# Side-chain replacements in a minibinder against a putative bacterial acyltransferase

The target is a putative acyltransferase from bacteria, possibly one domain of a larger protein. Its binding site is assembled from helices, loops and a few strand residues, and faces a helical minibinder of 93 residues.

Target sequence: MPDGWTLKAFHEFSLDELYSVLQARSRVFVVEQDCAYLDLDDADQQALHLCYWEHNQLLGYLRILPAGATFDECSIGRVLTSETARARGLGKQIMQRAIDECRKRFPKQRLRIGAQNYLRAFYASLGFVADSDVYDEDGIPHVEMVLQL

Starting binder sequence: MKRESRHKLRRYIFQGLTALSFMGEELEDFHDRLSELYNIVVSDDFNLEIFREMKKELKEILEDAKKLPDEYKDFKNFMKELFEIYKELLKEQ

Computed backbone of the complex, before any changes:
Amino acid sequence: MPDGWTLKAFHEFSLDELYSVLQARSRVFVVEQDCAYLDLDDADQQALHLCYWEHNQLLGYLRILPAGATFDECSIGRVLTSETARARGLGKQIMQRAIDECRKRFPKQRLRIGAQNYLRAFYASLGFVADSDVYDEDGIPHVEMVLQL
Amino acid sequence: MKRESRHKLRRYIFQGLTALSFMGEELEDFHDRLSELYNIVVSDDFNLEIFREMKKELKEILEDAKKLPDEYKDFKNFMKELFEIYKELLKEQ
């Protein structure tokens, strides 16, 4: 696995890279979050996958989806950092890289996310604006937020 | 301790850890302290006595969070809610 940042389409993954990504998502979103749901939702095949690797370990990840995949707009989702990287501010770095990539690929579009409500100020600092009421998703308060690319 | 109460406590603590992962390095101490509590809750040894013992640390984290600048208002509010949830779960035992 490469060290540093990678941005890959689904079909560009090696099997080992794909396994690491899916394992990390399962660990965080299903096991650690204690939430039984089908994380592999068939959106991954059309996503761009942004990863940060150190020493053969996935430390940060998200997926970028084009308009129409999960929202009418393009979106970012499945944002995670590994336990060992969570205190290092990698979440801000990976989100900024993803936004920069979205500006390049989807100019003049809106970018929509389903954000945990306790991250509202964080996403606002990146230019997102709330575009829904707070709603419950799997027992975790969320708000939809949008950024004009 | 009731299984549902442990489940709710675990999920709320992890929500805090997720939020902190996107915040500045100045909150690293809070991340470390909540991580320790999370590991306690998911441990095979977790029980009602250990749950009761968490009150002191949760209260200390909350009081320290109140001292944070207003730019961390979301985290300050999270800690208030977590402590209220803890107290409600304790009453249910």

The site includes a polar stretch from Glu32 to Asp34, a loop around Arg86, a hydrophobic patch around Leu119 and a loop carrying Asp138. The binder approaches with helices 1, 2 and 4. All structures and effects on binding are computed, not measured. Each trial modifies the current lead, the best design so far, which is initially the starting binder.

## Trial 1: leucine in place of Phe14

Binder Phe14, on helix 1, rests against target Val28, Glu32, Gln33 and Arg86. Relative to the current lead, leucine here is predicted to be detrimental to binding. The variant has no reliably modelled pose, so its contacts are unknown. A smaller, branched side chain may cover this surface less well than a flat ring.

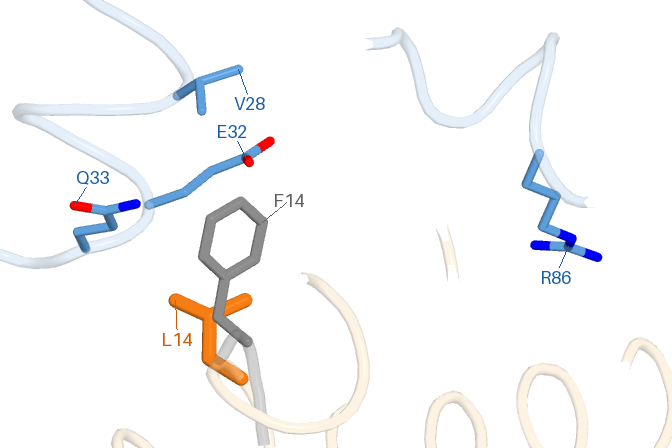
Leucine (orange) in place of binder Phe14 (gray), with target Val28, Glu32, Gln33 and Arg86 in blue. The close-ups each come from a single predicted structure, whose polar contacts are dashed; only those that persist from model to model count as bonds in the text.

## Trial 2: valine in place of Asp74

On helix 4, binder Asp74 touches target Tyr118 and hydrogen-bonds to the backbone of target Ala121. The binder bearing valine is expected to stick less well than the current lead. Its placement on the target is uncertain, but valine's side chain cannot form hydrogen bonds, which may account for the loss.

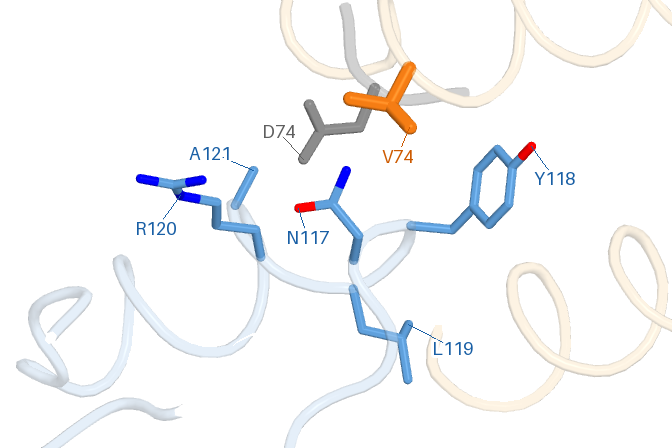
Valine in place of binder Asp74, beside target Asn117 through Ala121.

## Trial 3: tyrosine in place of Phe14

This replacement adds a hydroxyl to the binder ring that meets target Val28, Glu32, Gln33 and Arg86. Modelled with the target, the variant seems a weaker binder than the current lead. No dependable pose emerges; possibly the hydroxyl lacks room or a polar partner.

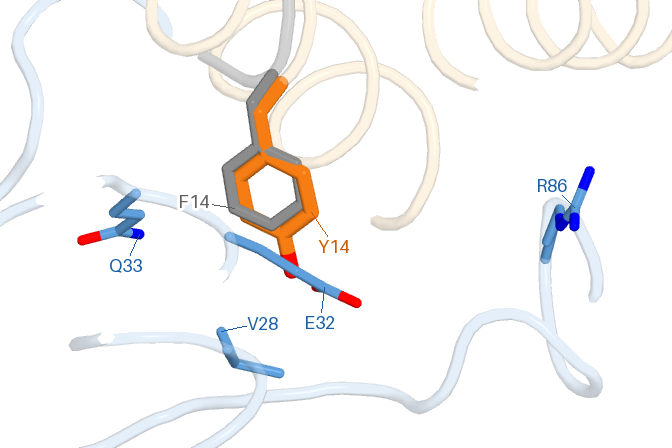
Tyrosine in place of binder Phe14, with target Val28, Glu32, Gln33 and Arg86.

## Trial 4: arginine in place of Glu28

Binder Glu28, on helix 2, lies against target Ala87. Arginine reverses the charge and is predicted to make the binder tighter than the current lead, so it is carried forward. It only grazes target Arg86, Ala87 and Arg88, while binder Ser21 and His31 gain contacts with target Thr81 and Ala87, respectively. The benefit may be indirect, since arginine's own contacts do not explain it.

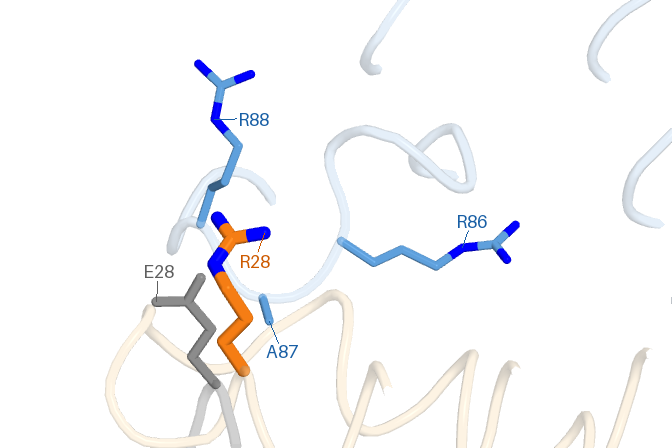
Arginine in place of binder Glu28, near target Arg86, Ala87 and Arg88.

## Trial 5: threonine in place of Gln15

Binder Gln15, on helix 1, contacts target Tyr118 and Ile140. Threonine is predicted to be highly beneficial relative to the current lead, and is kept.

Threonine has the same partners, but other contacts shift. Binder Arg11 now meets target Gln33, binder Tyr12 meets target Ile140, and binder Asp74 hydrogen-bonds to the backbone of target Arg120. Binder Arg11 loses its bond to the target's Asp34 backbone, and binder His31 leaves target Ala87. The shorter, branched side chain plausibly lets its neighbours settle more snugly.

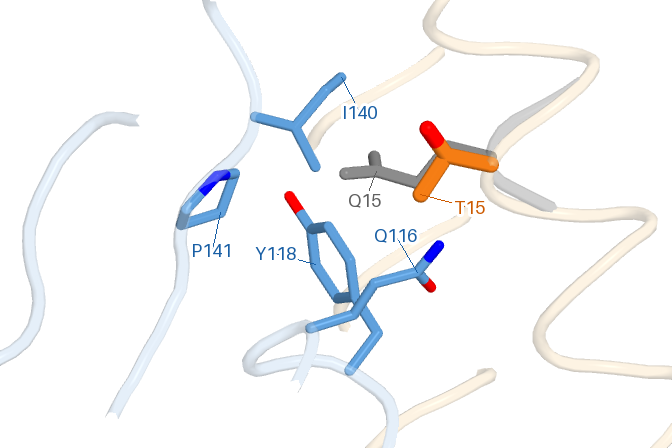
Threonine in place of binder Gln15, with target Gln116, Tyr118, Ile140 and Pro141.

## Trial 6: lysine in place of Arg11

Binder Arg11, on helix 1, lies along target Gln33 and Asp138 and hydrogen-bonds to both backbones. With lysine, the binder is expected to stick less well than the current lead. Lysine retains the bond to target Asp138 and touches target Ile140, but loses Gln33. Its single amino group may fit this arrangement poorly, although that does not show that arginine is required.

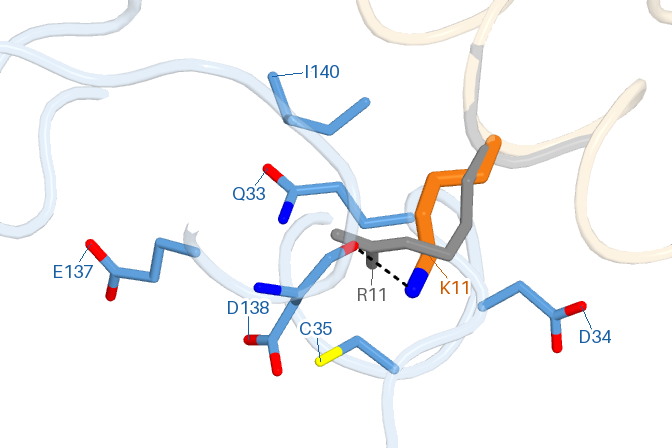
Lysine in place of binder Arg11, among target Gln33, Asp34, Asp138 and Ile140.

## Trial 7: threonine in place of Tyr12

Binder Tyr12, on helix 1, leans on target Tyr118 and Ile140. In the modelled complex, the threonine variant appears weaker than the current lead. Threonine makes no lasting target contact, probably because it is too short to span the gap that the ring fills.

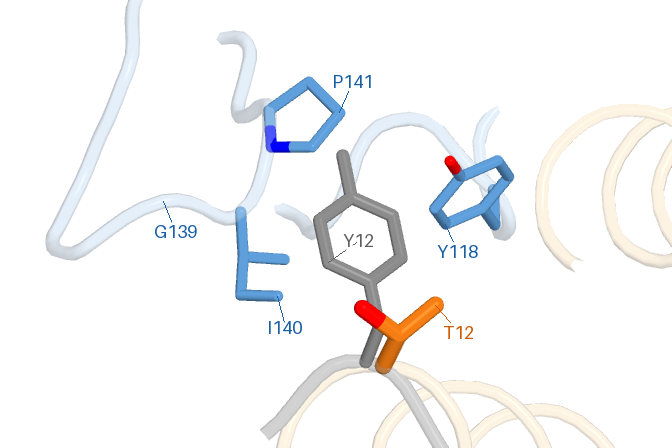
Threonine in place of binder Tyr12, with target Tyr118, Gly139, Ile140 and Pro141.

## Trial 8: aspartate in place of Glu81

Binder Glu81, on helix 4, touches target Tyr118 and hydrogen-bonds to it. Aspartate, one methylene shorter, gives tighter predicted binding than the current lead and is retained. Both interactions persist, and binder Arg11 gains a salt bridge with target Asp138. The shorter acid may hold the same bond with less loss of flexibility.

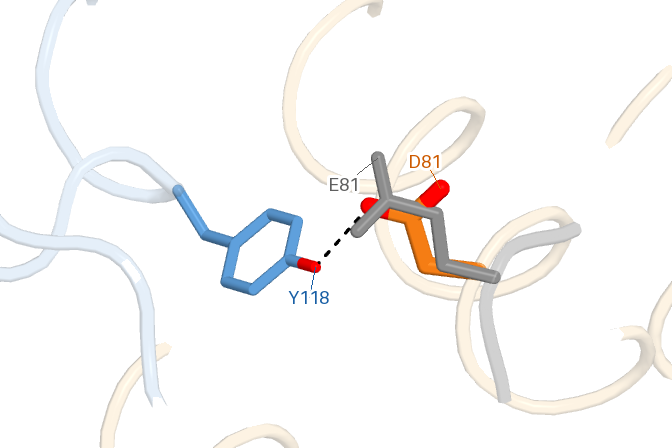
Aspartate in place of binder Glu81, beside target Tyr118.

## Trial 9: glutamine in place of Leu20

Binder Leu20, on helix 1, has no persistent contact with the target. Glutamine is computed to be detrimental to binding relative to the current lead. It finds no steady partner either. Binder His7 gains a hydrogen bond to the target's Asp34 backbone, and binder Thr18 loses one to target Gln116. These contacts give no clear explanation; leucine may help support the binder's own fold.

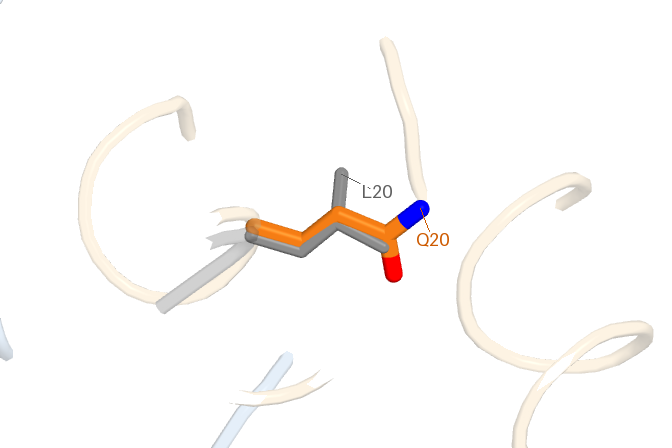
Glutamine in place of binder Leu20, with no target residue near enough to draw.

## Trial 10: methionine in place of Asp74 and leucine in place of Asp81

Both binder aspartates touch target Tyr118. Asp81 hydrogen-bonds to it, and Asp74 to the target backbone at Arg120 and Ala121. The binder bearing both hydrophobic replacements is predicted to stick far worse than the current lead.

Methionine contacts target Tyr118, Leu119 and Phe122, leucine stays on Tyr118, and new backbone bonds form with target Ala87 through Gly89. However, the aspartates' hydrogen bonds disappear, as do the links from binder Arg11, Thr15 and Thr18 to target Asp138 (the salt bridge), Ile140 and Gln116, respectively. Added packing apparently cannot repay these losses, though neither replacement can be blamed alone.

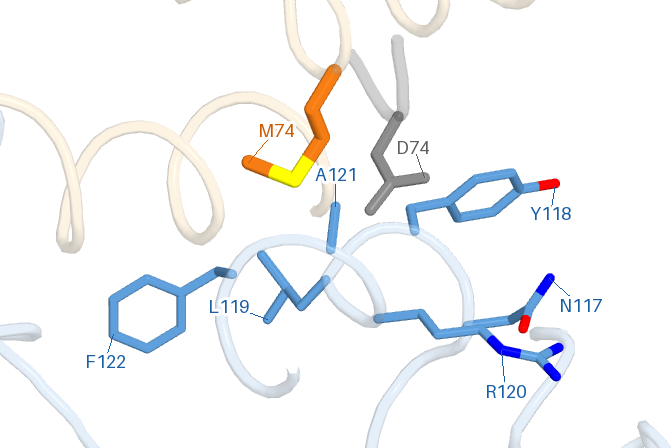
Methionine in place of binder Asp74, alongside target Asn117 through Phe122.

## Trial 11: valine in place of Ala19 and leucine in place of Phe78

Binder Ala19, on helix 1, touches target Leu119, while binder Phe78, on helix 4, touches target Tyr118. Modelled in complex, the double variant seems a stronger binder than the current lead, and both replacements go forward.

Valine reaches both target residues, and leucine keeps the Tyr118 contact. Binder Tyr12, Met23 and Arg28 gain hydrogen bonds to the target backbone at Gly139, Gly89 and Ala87, respectively. Binder Tyr12 and Thr18 lose their bonds to target Tyr118 and Gln116, and binder Arg11 loses its packing against target Asp138. Enlarging one side chain while trimming another may improve the fit around Tyr118, but their contributions cannot be separated.

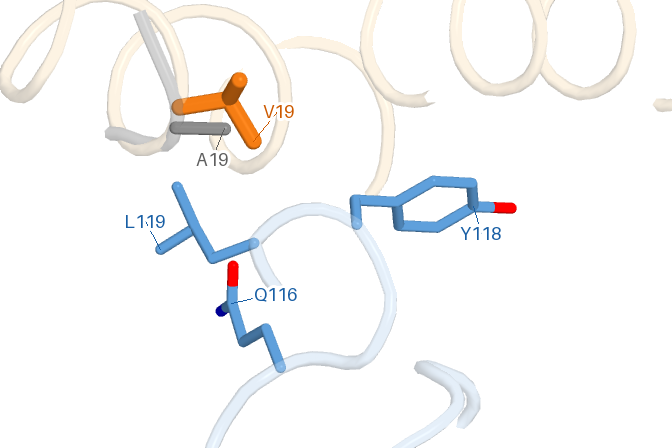
Valine in place of binder Ala19, with target Gln116, Tyr118 and Leu119.

## Trial 12: glutamine in place of Phe22

Binder Phe22, at the end of helix 1, nestles among target Val79, Gly91, Leu119 and Phe122. Glutamine is predicted to make the binder much looser than the current lead. It keeps these partners except Val79. The salt bridge to target Asp138 is lost, and binder Thr15 and Ser21 no longer rest on target Tyr118 and Thr81, respectively. A polar amide is probably a poor occupant of this hydrophobic patch.

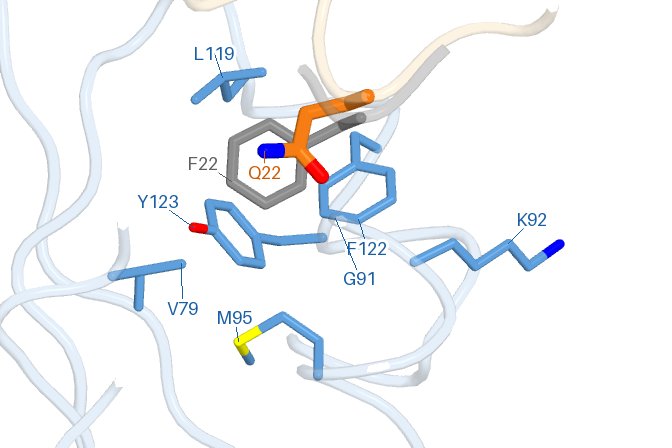
Glutamine in place of binder Phe22, among target Val79, Gly91, Leu119 and Phe122.

## Trial 13: arginine in place of Lys73

Binder Lys73, on helix 4, just brushes target Ala121. Arginine is expected to be neutral for binding relative to the current lead, and is not adopted. Its contact is equally faint, suggesting a peripheral position. The salt bridge to target Asp138 and the hydrogen bond to target Gly139 vanish without evident cost.

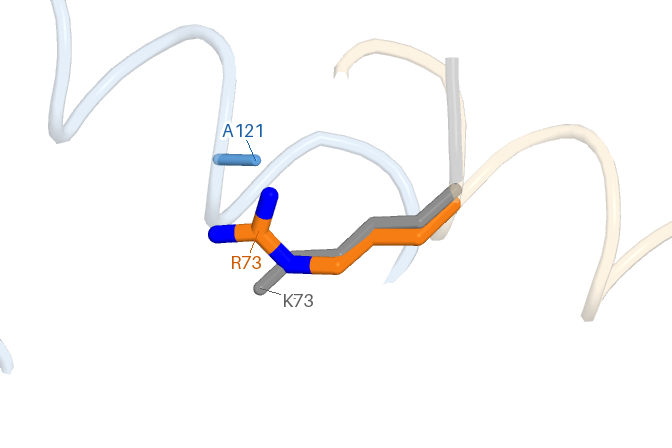
Arginine in place of binder Lys73, near target Ala121.

## Trial 14: methionine in place of Arg10 and glutamine in place of Phe22

Binder Arg10, on helix 1, forms a salt bridge with target Asp34 and hydrogen-bonds to the target's Val31 backbone; binder Phe22 occupies the hydrophobic patch. With both replacements, the binder is predicted to stick far worse than the current lead.

Methionine touches target Asp34 without either polar interaction, and glutamine again misses target Val79. Contacts with target Thr81, Ala87 and Gly139 are also lost. Because glutamine alone carries a large predicted penalty, methionine's share is unclear.

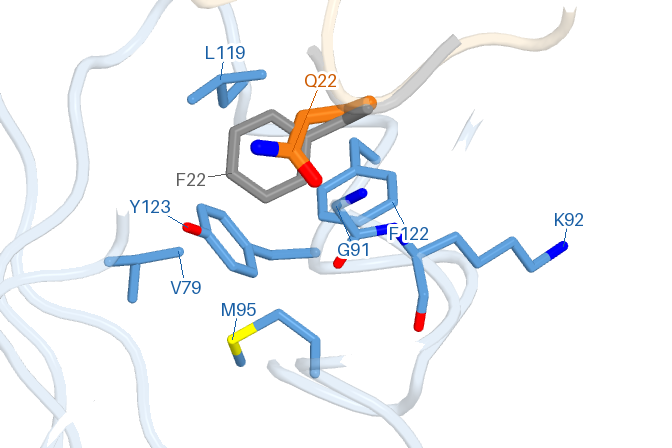
Glutamine in place of binder Phe22 in the double variant, with target Val79, Gly91, Leu119 and Phe122.

## Trial 15: serine in place of Arg11

Binder Arg11 now forms a salt bridge with target Asp138 and touches target Ile140. Modelled in complex, the serine variant seems no different as a binder from the current lead, which stays unchanged. Serine merely skims target Gln33, Asp138 and Ile140. Binder Tyr12 loses its bond to target Gly139, while binder His7 gains one to target Asp138, perhaps compensating for arginine in a way not seen with lysine.

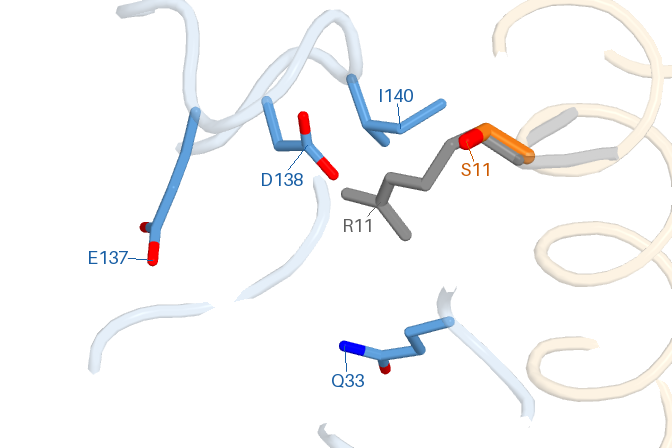
Serine in place of binder Arg11, with target Gln33, Glu137, Asp138 and Ile140.

## The resulting design and the target's preferences

The best-ranked design is that of trial 11, carrying Thr15, Val19, Arg28, Leu78 and Asp81. Its interface is confidently modelled, and its predicted binding is far better than the starting binder's.

Final binder sequence: MKRESRHKLRRYIFTGLTVLSFMGEELRDFHDRLSELYNIVVSDDFNLEIFREMKKELKEILEDAKKLPDEYKDFKNLMKDLFEIYKELLKEQ

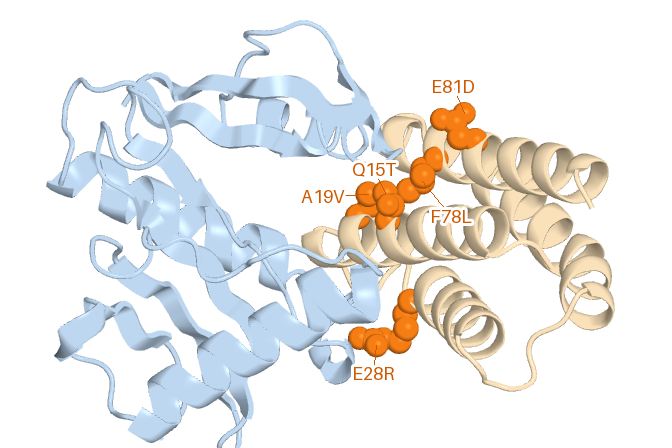
The final complex, with the target pale blue, the binder pale orange and side chains that differ from the start as orange spheres.

The predictions favor phenylalanine at two binder positions: 14, against target Val28, Glu32, Gln33 and Arg86, and 22, in the patch around target Leu119. Around target Tyr118 and Ile140, they favor a compact threonine at binder position 15, a tyrosine ring at 12, hydrogen-bonding aspartates at 74 and 81, and Val19 paired with Leu78. Binder Arg28 is preferred to glutamate, while position 73 accepts lysine or arginine and position 11 accepts arginine or serine.

In the binder, the predictions disfavor leucine or tyrosine at 14, glutamine at 20 or 22, threonine at 12, lysine at 11, and hydrophobic replacements for Asp74, alone or together with Asp81.